# Substitutions in a minibinder designed against an Asgard C_GCAxxG_C_C family protein

The target was a C_GCAxxG_C_C family protein from the Asgard group, or possibly one domain of it.

Target sequence: METDGELSFNCAESVIIKTRRDLQLDEIDTSCMQVASVLGGGIAGSGRVCGAVTGGVMCLGVLLGTTGTEIPAEFNRKRNQARNIIGRFLEDFATAWGTTTCRYLRAMDKGKREPAGTQRGEKNEGEFHCEEYVQWVFEWLKDYLNQ

Starting minibinder: MRRLRRGNLSGFSREEKREALRTLQRLLRAVKYLYREAIEKKANGEPVSDEEIQELINEIRETKYEIREVKRALQ

Modelled complex:
């Protein structure tokens, strides 16, 4: 994603920013941005779990996670419940997109835009569609919060 | 992840199953492309780890399995 002289955010950062802004999740703070900043490119560029997915997991963690200050029974209950909800999120994403793996998503997206002889650098049609995953994750979170 | 998908098909509409099949077929093509690229690089003397190649093989196998399950559910 190119910027007009502004910061270029990865998919995880983009989910965090959009969720904080549009869903008024004030618990998202600078520490969340620091964590999100290293999750792009499938965790530090390694092509593993998609940044939009890890960004969504971070948001669900902010909403549902433990702080380490709970008594043991509440700590375990909260963590188990959060894991169940995040598991459904991951399942829903994989059903919609086929995989949560960044390098596979990139390859799928490239195949859609470049079947043969596609000109590159002229339009954004051939670029990785991070925005699509960010929007999907945002909508999932919005629907979750409206339950 | 792979286990979670197996259970989801029982509740899907026929159209949702067809869309899942199209998505999985696109995934299979993409992973096969990555596998062939890795094999070509290795044949050309580039360092490609055995783990990377095995991960691609595993993903191809799993995706083929999921495609078969969706096709069966569409019968």
């Amino acid at each position: 994603m190119e910027t007009d002289g502004e910061l270029s955010f990865n998919c995880a950062e983009s989910v965090i920013i959009k969720t904080r802004r549009d869903l008024q999740l004030d618990e998202i703070d600078t520490s969340c941005m620091q964590v999100a900043s290293v999750l792009g490119g499938g965790i530090a560029g390694s092509g593993r779990v998609c940044g939009a997915v890890t960004g969504g997991v971070m948001c669900l963690g902010v909403l549902l996670g433990t702080t380490g200050t709970e008594i043991p029974a509440e700590f375990n209950r909260k963590r188990n419940q959060a894991r169940n909800i995040i598991g459904r999120f991951l399942e829903d994403f994989a059903t919609a997109w086929g995989t949560t793996t960044c390098r596979y998503l990139r390859a799928m997206d490239k195949g859609k835009r470049e079947p043969a002889g596609t000109q590159r650098g002229e339009k954004n049609e051939g670029e990785f569609h991070c925005e699509e995953y960010v929007q999907w994750v945002f909508e999932w979170l919005k629907d979750y919060l409206n339950q | 992840m792979r286990r979670l998908r197996r259970g989801n098909l029982s509740g899907f509409s026929r159209e949702e199953k067809r869309e899942a099949l199209r998505t999985l077929q696109r995934l299979l093509r993409a992973v096969k492309y990555l596998y062939r690229e890795a094999i070509e690089k290795k044949a050309n003397g580039e360092p490609v780890s055995d783990e990377e190649i095995q991960e691609l093989i595993n993903e191809i196998r799993e995706t083929k399995y999921e495609i078969r399950e969706v096709k069966r559910a569409l019968q």

All structures and effects of substitutions were inferred from computational predictions, and none was measured.

## N8R/A20Y/T23V

In the starting binder, Asn8 of the N-terminal loop and Ala20 of helix 1 had no stable contact with the target, while Thr23, also in helix 1, rested against target Trp97. On this prediction, N8R/A20Y/T23V would strengthen binding, and the mutant became the best design so far.

Arg8 formed salt bridges with target Glu91 and Asp92, Tyr20 reached target Thr95, and Val23 kept the Trp97 contact with a more hydrophobic side chain. Charge pairing and added nonpolar contact could both have helped, but their contributions were not separated. All three substitutions were carried forward.

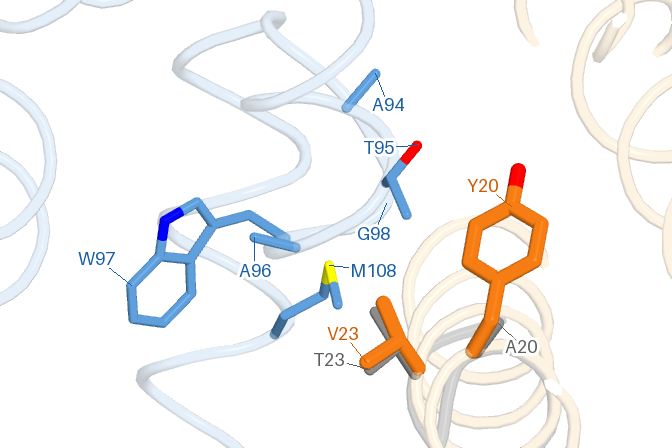
T23V and A20Y near target Thr95, Ala96 and Trp97, with old side chains in gray, new ones in orange and target residues in blue. The close-ups each come from a single predicted structure, whose polar contacts are dashed; the text follows the consensus of the predictions, so the two can differ.

## S10R

Ser10, in the binder's N-terminal loop, made no lasting contact with the target. Relative to the best design so far, S10R left the predicted interaction about as strong as before. Arg10 found no partner either, suggesting that an extra positive charge offered little without an acidic group in reach. Serine was retained.

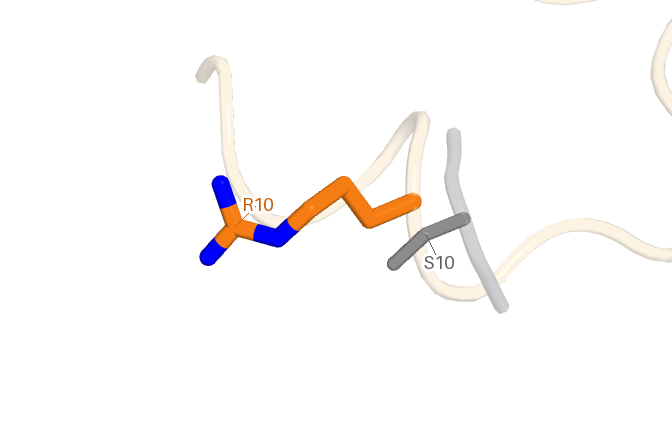
S10R, with no target residue near enough to be drawn.

## L27F

Leu27, in binder helix 1, lay against the target's loop residues Gly98 and Thr99 and its helical residues Tyr104 and Met108. Computed affinity declined sharply with L27F, which was not kept. Phe27 no longer met Gly98, and binder Val31 lost its contact with Tyr104. The rigid ring probably fitted this site poorly and disturbed the neighboring packing.

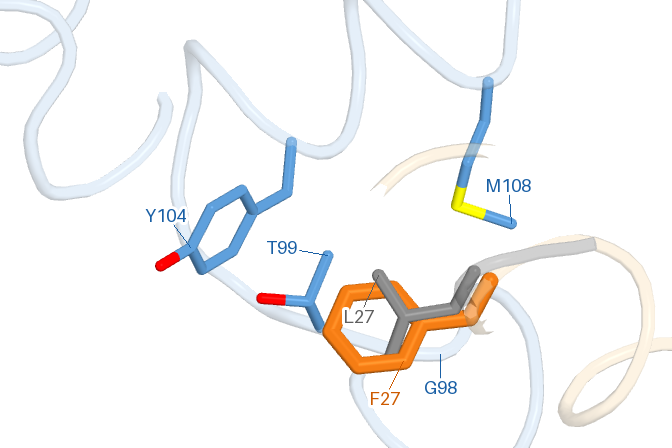
L27F beside target Gly98, Thr99, Tyr104 and Met108.

## R2V/L4A/L27I

In the binder's loop, Arg2 grazed target Gly98 and Thr99, and Leu4 grazed target Thr95; Leu27 occupied its site beside Tyr104. The sequence containing R2V/L4A/L27I was predicted to bind far more loosely and was set aside.

Val2 settled against target Leu90 and Glu91, Ala4 remained marginal, and Ile27 lost Tyr104. Binder Met1 gained a contact with Tyr104, and binder Arg26 one with target Met108. Isoleucine branches closer to the backbone than leucine and may have filled the site less well, although it was not tested alone.

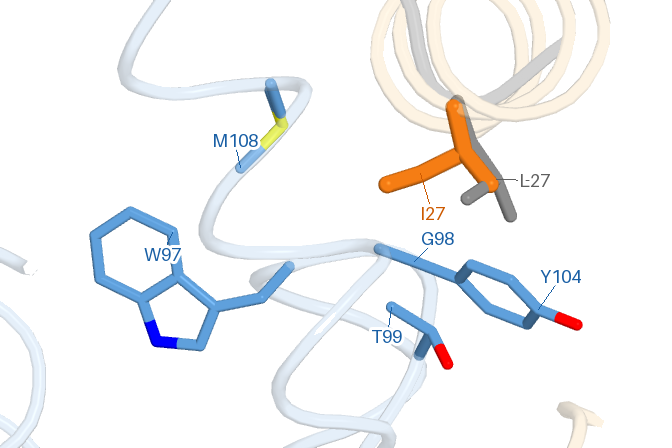
L27I with target Trp97, Gly98, Thr99, Tyr104 and Met108.

## E55Q

Glu55, in binder helix 2, only brushed target Tyr104. According to the prediction, E55Q would make little difference to binding. Gln55 remained just as peripheral, while binder Leu34 gained a contact with target Arg103. The negative charge appeared dispensable here, but the substitution was not adopted.

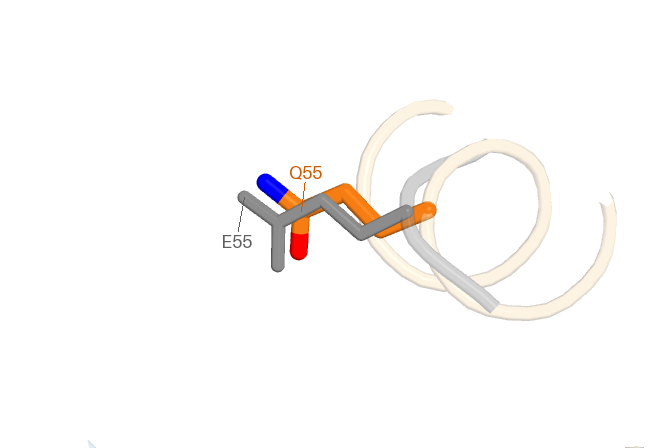
E55Q, shown without target residues because none lies close enough.

## A30G

Ala30, in binder helix 1, sat against target Ala107 and Met108. Compared with the best design so far, A30G weakened the modelled interaction and was dropped. Gly30 made only slight contact with either residue. The alanine methyl group probably filled a small space between the helices, and glycine may also have made the binder helix less stable.

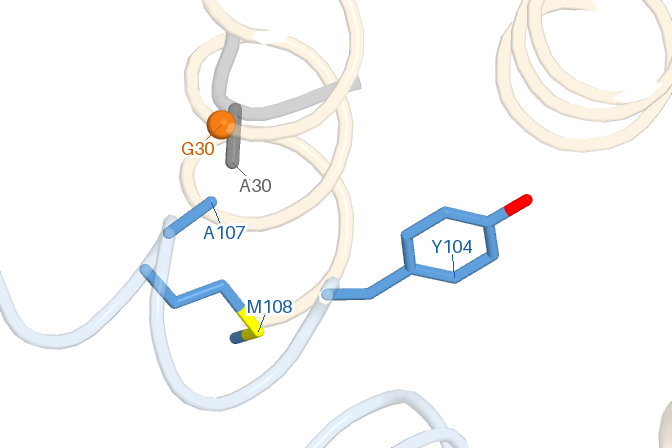
A30G opposite target Tyr104, Ala107 and Met108.

## R2N/R26M/E59Q

Binder Arg2 lightly touched target Gly98 and Thr99, Arg26 in helix 1 skimmed target Met108, and Glu59 in helix 2 leaned on target Tyr104. Predicted affinity with R2N/R26M/E59Q stayed close to that of the best design so far, which remained in place.

Asn2 had no stable partner, Met26 lay against target Lys112, and Gln59 preserved the Tyr104 contact. None of the three original charges seemed essential, though opposing effects could have cancelled.

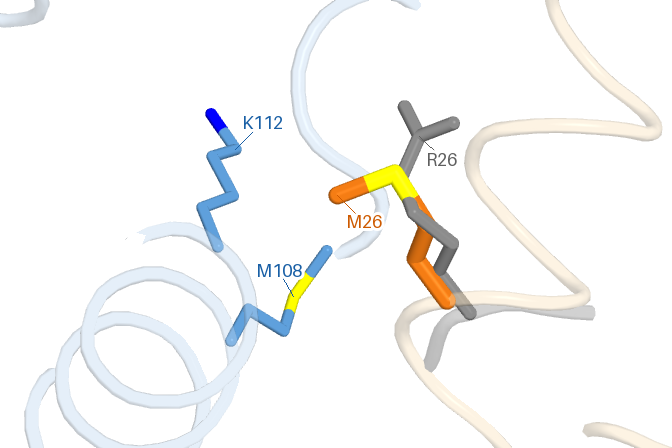
R26M next to target Met108 and Lys112.

## L27A

Binder Leu27 spanned the space from target Gly98 and Thr99 to Tyr104 and Met108. The L27A mutant was expected to bind much less tightly and was discarded. Ala27 reached only Met108, and a new contact between binder Arg26 and target Lys112 evidently did not compensate. A methyl group was probably too short to fill the site.

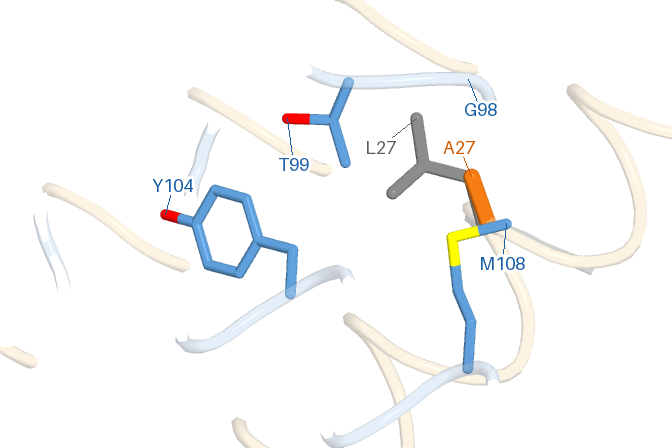
L27A facing target Gly98, Thr99, Tyr104 and Met108.

## L56Y

Leu56, in binder helix 2, rested on target Tyr104. On this prediction, L56Y would leave binding essentially unchanged, so leucine was kept. Tyr56 maintained that contact and extended to target Arg103, which binder Leu34 now also met. The position apparently had room for a ring, but the contacts did not explain why the added surface brought no gain.

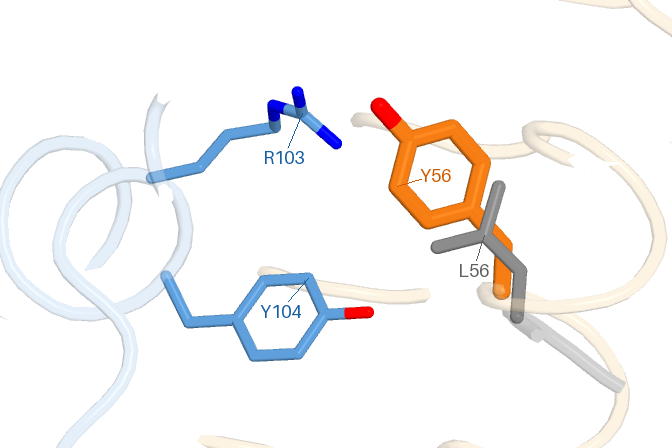
L56Y alongside target Arg103 and Tyr104.

## F12L/V31M/L34P

Phe12 in the binder's loop contacted target Thr95. In helix 1, Val31 touched target Tyr104, and Leu34 touched both Tyr104 and Ala107. Relative to the best design so far, F12L/V31M/L34P made the computed interaction much weaker and was not carried forward.

Each new residue kept its predecessor's partners, although binder Arg8 lost its salt bridge with target Glu91. Proline lacks the amide hydrogen needed for helical hydrogen bonding, so strain from Pro34 was a plausible cause, but the other substitutions may have contributed.

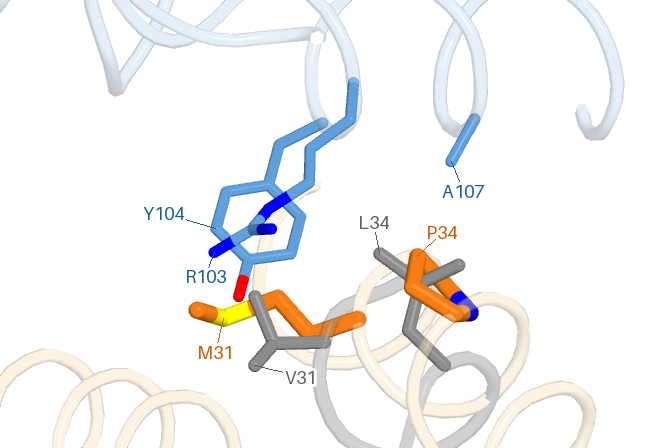
L34P and V31M near target Arg103, Tyr104 and Ala107.

## R2Y/L4W/E59L

Binder Arg2 and Leu4 had only glancing contacts, the former with target Gly98 and Thr99 and the latter with Thr95, while binder Glu59 lay against target Tyr104. Modelled affinity fell with R2Y/L4W/E59L, and the mutant was set aside.

Tyr2 found no lasting partner, and Trp4 merely grazed target Glu91. Leu59 still met Tyr104, but binder Leu27 and Val31 both lost it, and binder Arg26 moved against the similarly charged target Lys112. Poorer packing around Tyr104 may have explained the decline, which could not be assigned to one substitution.

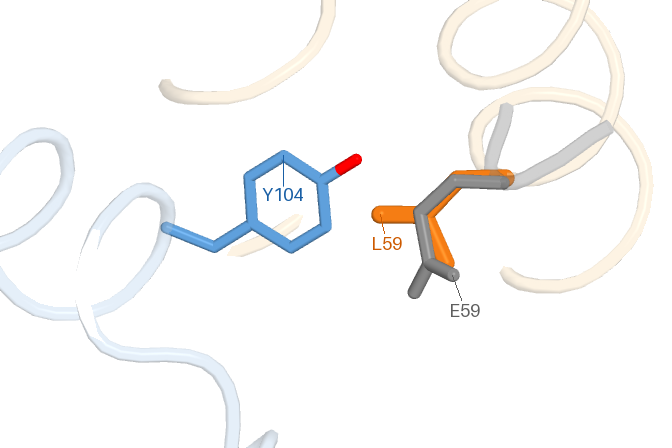
E59L beside target Tyr104.

## L34A

Leu34, in binder helix 1, covered target Tyr104 and Ala107. The sequence containing L34A was predicted to bind far more loosely, and leucine was retained. Ala34 kept Tyr104 but lost Ala107, and binder Arg26 approached the positive charge of target Lys112. Since alanine suits helices well, the loss probably reflected missing hydrophobic bulk.

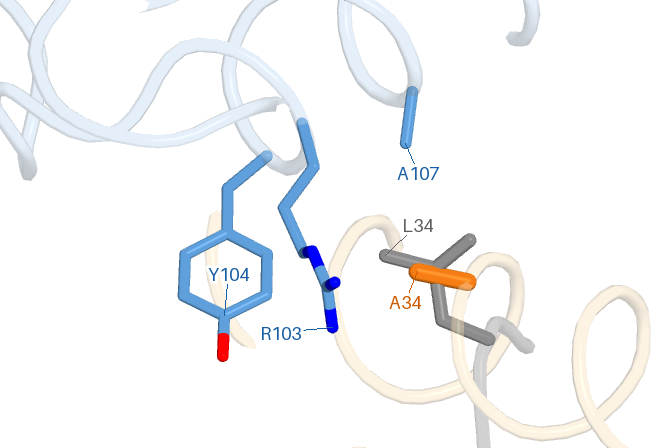
L34A with target Arg103, Tyr104 and Ala107.

## L27K

Binder Leu27 made nonpolar contacts with target Gly98, Thr99, Tyr104 and Met108. By this prediction, L27K would make binding about the same, and it was not adopted. Lys27 lost Tyr104 but kept the other contacts and formed a hydrogen bond with the Gly98 backbone.

Its flexible hydrocarbon chain probably stood in for leucine, with the hydrogen bond offsetting the lost contact. Length and adaptability, which alanine and phenylalanine respectively lacked, thus seemed more important than hydrophobicity alone.

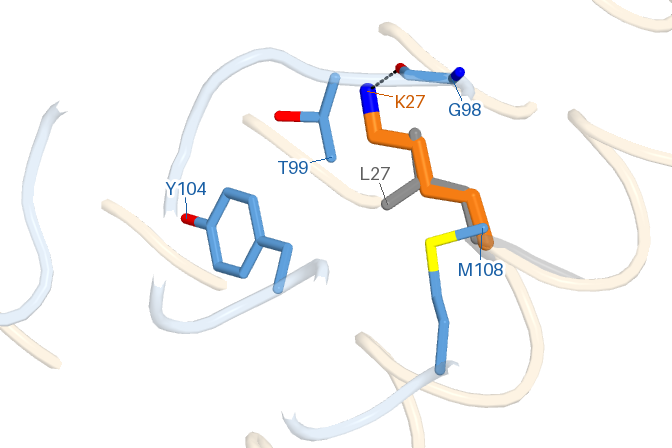
L27K among target Gly98, Thr99, Tyr104 and Met108.

## R8G/L27Y/V31P

Binder Arg8 paired with target Glu91 and Asp92, Leu27 lay between the target's Gly98 loop and Met108 helix, and Val31 touched target Tyr104. Against the best design so far, R8G/L27Y/V31P greatly weakened the predicted interaction and was rejected.

Gly8 lost the salt bridges, whereas Tyr27 and Pro31 kept the original partners. The binder shifted on the target, bringing its Arg3, Ala30 and Tyr33 against target Ala94, Tyr104 and Ala107, respectively. Lost charge pairing, a ring at position 27 and a proline within the helix were all plausible causes.

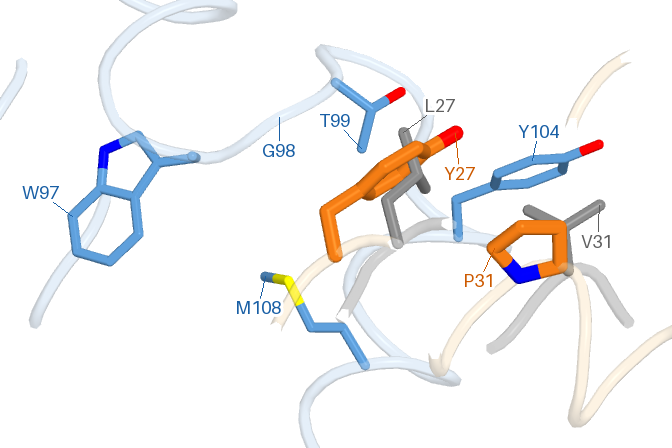
L27Y and V31P near target Trp97, Gly98, Thr99, Tyr104 and Met108.

## R2I

Arg2, near the binder's N terminus, only skimmed target Gly98 and Thr99. Computed affinity improved with R2I, and this mutant became the best design so far. Ile2 nestled against target Leu90, Glu91, Ala94 and Thr100. Binder Arg26 also gained contact with target Met108, while coming near the like charge of Lys112.

A branched hydrophobic side chain probably anchored the loop on a patch that arginine, asparagine and tyrosine had not engaged. Valine had reached part of that patch, but any benefit may have been masked by the accompanying L4A/L27I.

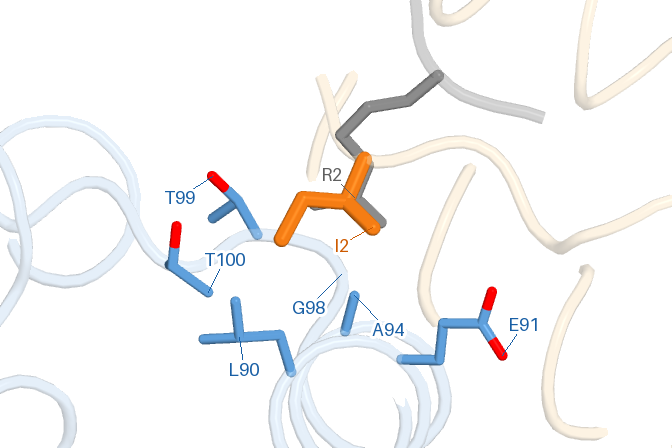
R2I with target Leu90, Glu91, Ala94, Gly98, Thr99 and Thr100.

## R8F

In the design now carrying Ile2, binder Arg8 still formed salt bridges with target Glu91 and Asp92. The R8F mutant was expected to bind less tightly and was not kept. Phe8 lay against Glu91 but could not pair with either charge. Binder Ile2 also lost target Thr100, and binder Leu56 lost target Tyr104. The result suggested that this acidic patch favored a positive charge over bulk alone.

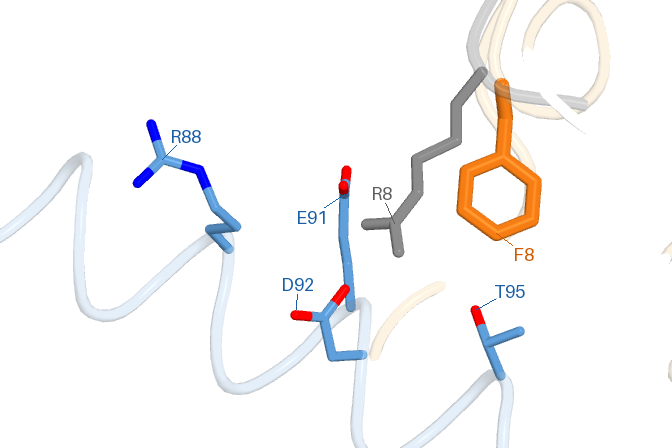
R8F near target Arg88, Glu91, Asp92 and Thr95.

## The final design and the target's preferences

The best design overall carried R2I/N8R/A20Y/T23V. Its interface was modelled with confidence, and it was predicted to bind more tightly than the starting binder.

Final sequence: MIRLRRGRLSGFSREEKREYLRVLQRLLRAVKYLYREAIEKKANGEPVSDEEIQELINEIRETKYEIREVKRALQ

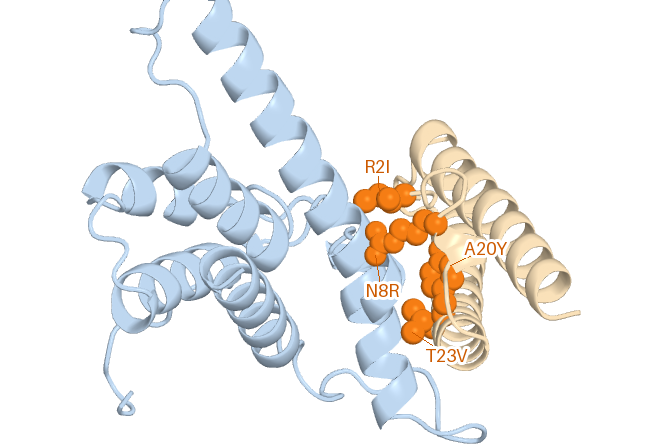
The final complex, with the target in pale blue, the binder in pale orange and side chains that differ from the start as orange spheres.

The predictions favored a binder whose helix 1 fitted closely against target Tyr104, Ala107, Met108 and the adjoining loop. Binder position 27 needed a sufficiently long, flexible side chain, with leucine and lysine performing similarly. Alanine was preferred to glycine at position 30, and leucine to alanine at position 34.

In the binder's N-terminal loop, the predictions favored isoleucine at position 2, against target Leu90 and Ala94, and arginine at position 8, opposite target Glu91 and Asp92. Binder Tyr20 and Val23 covered target Thr95 to Trp97, although their individual value remained unresolved. The substitutions tested singly at binder positions 10, 55 and 56 made little difference.

The predictions argued against shortening the side chains at binder positions 27, 30 and 34, placing a ring at position 27, or removing the charge at position 8. Proline in helix 1 also appeared best avoided, although it was only tested alongside other substitutions.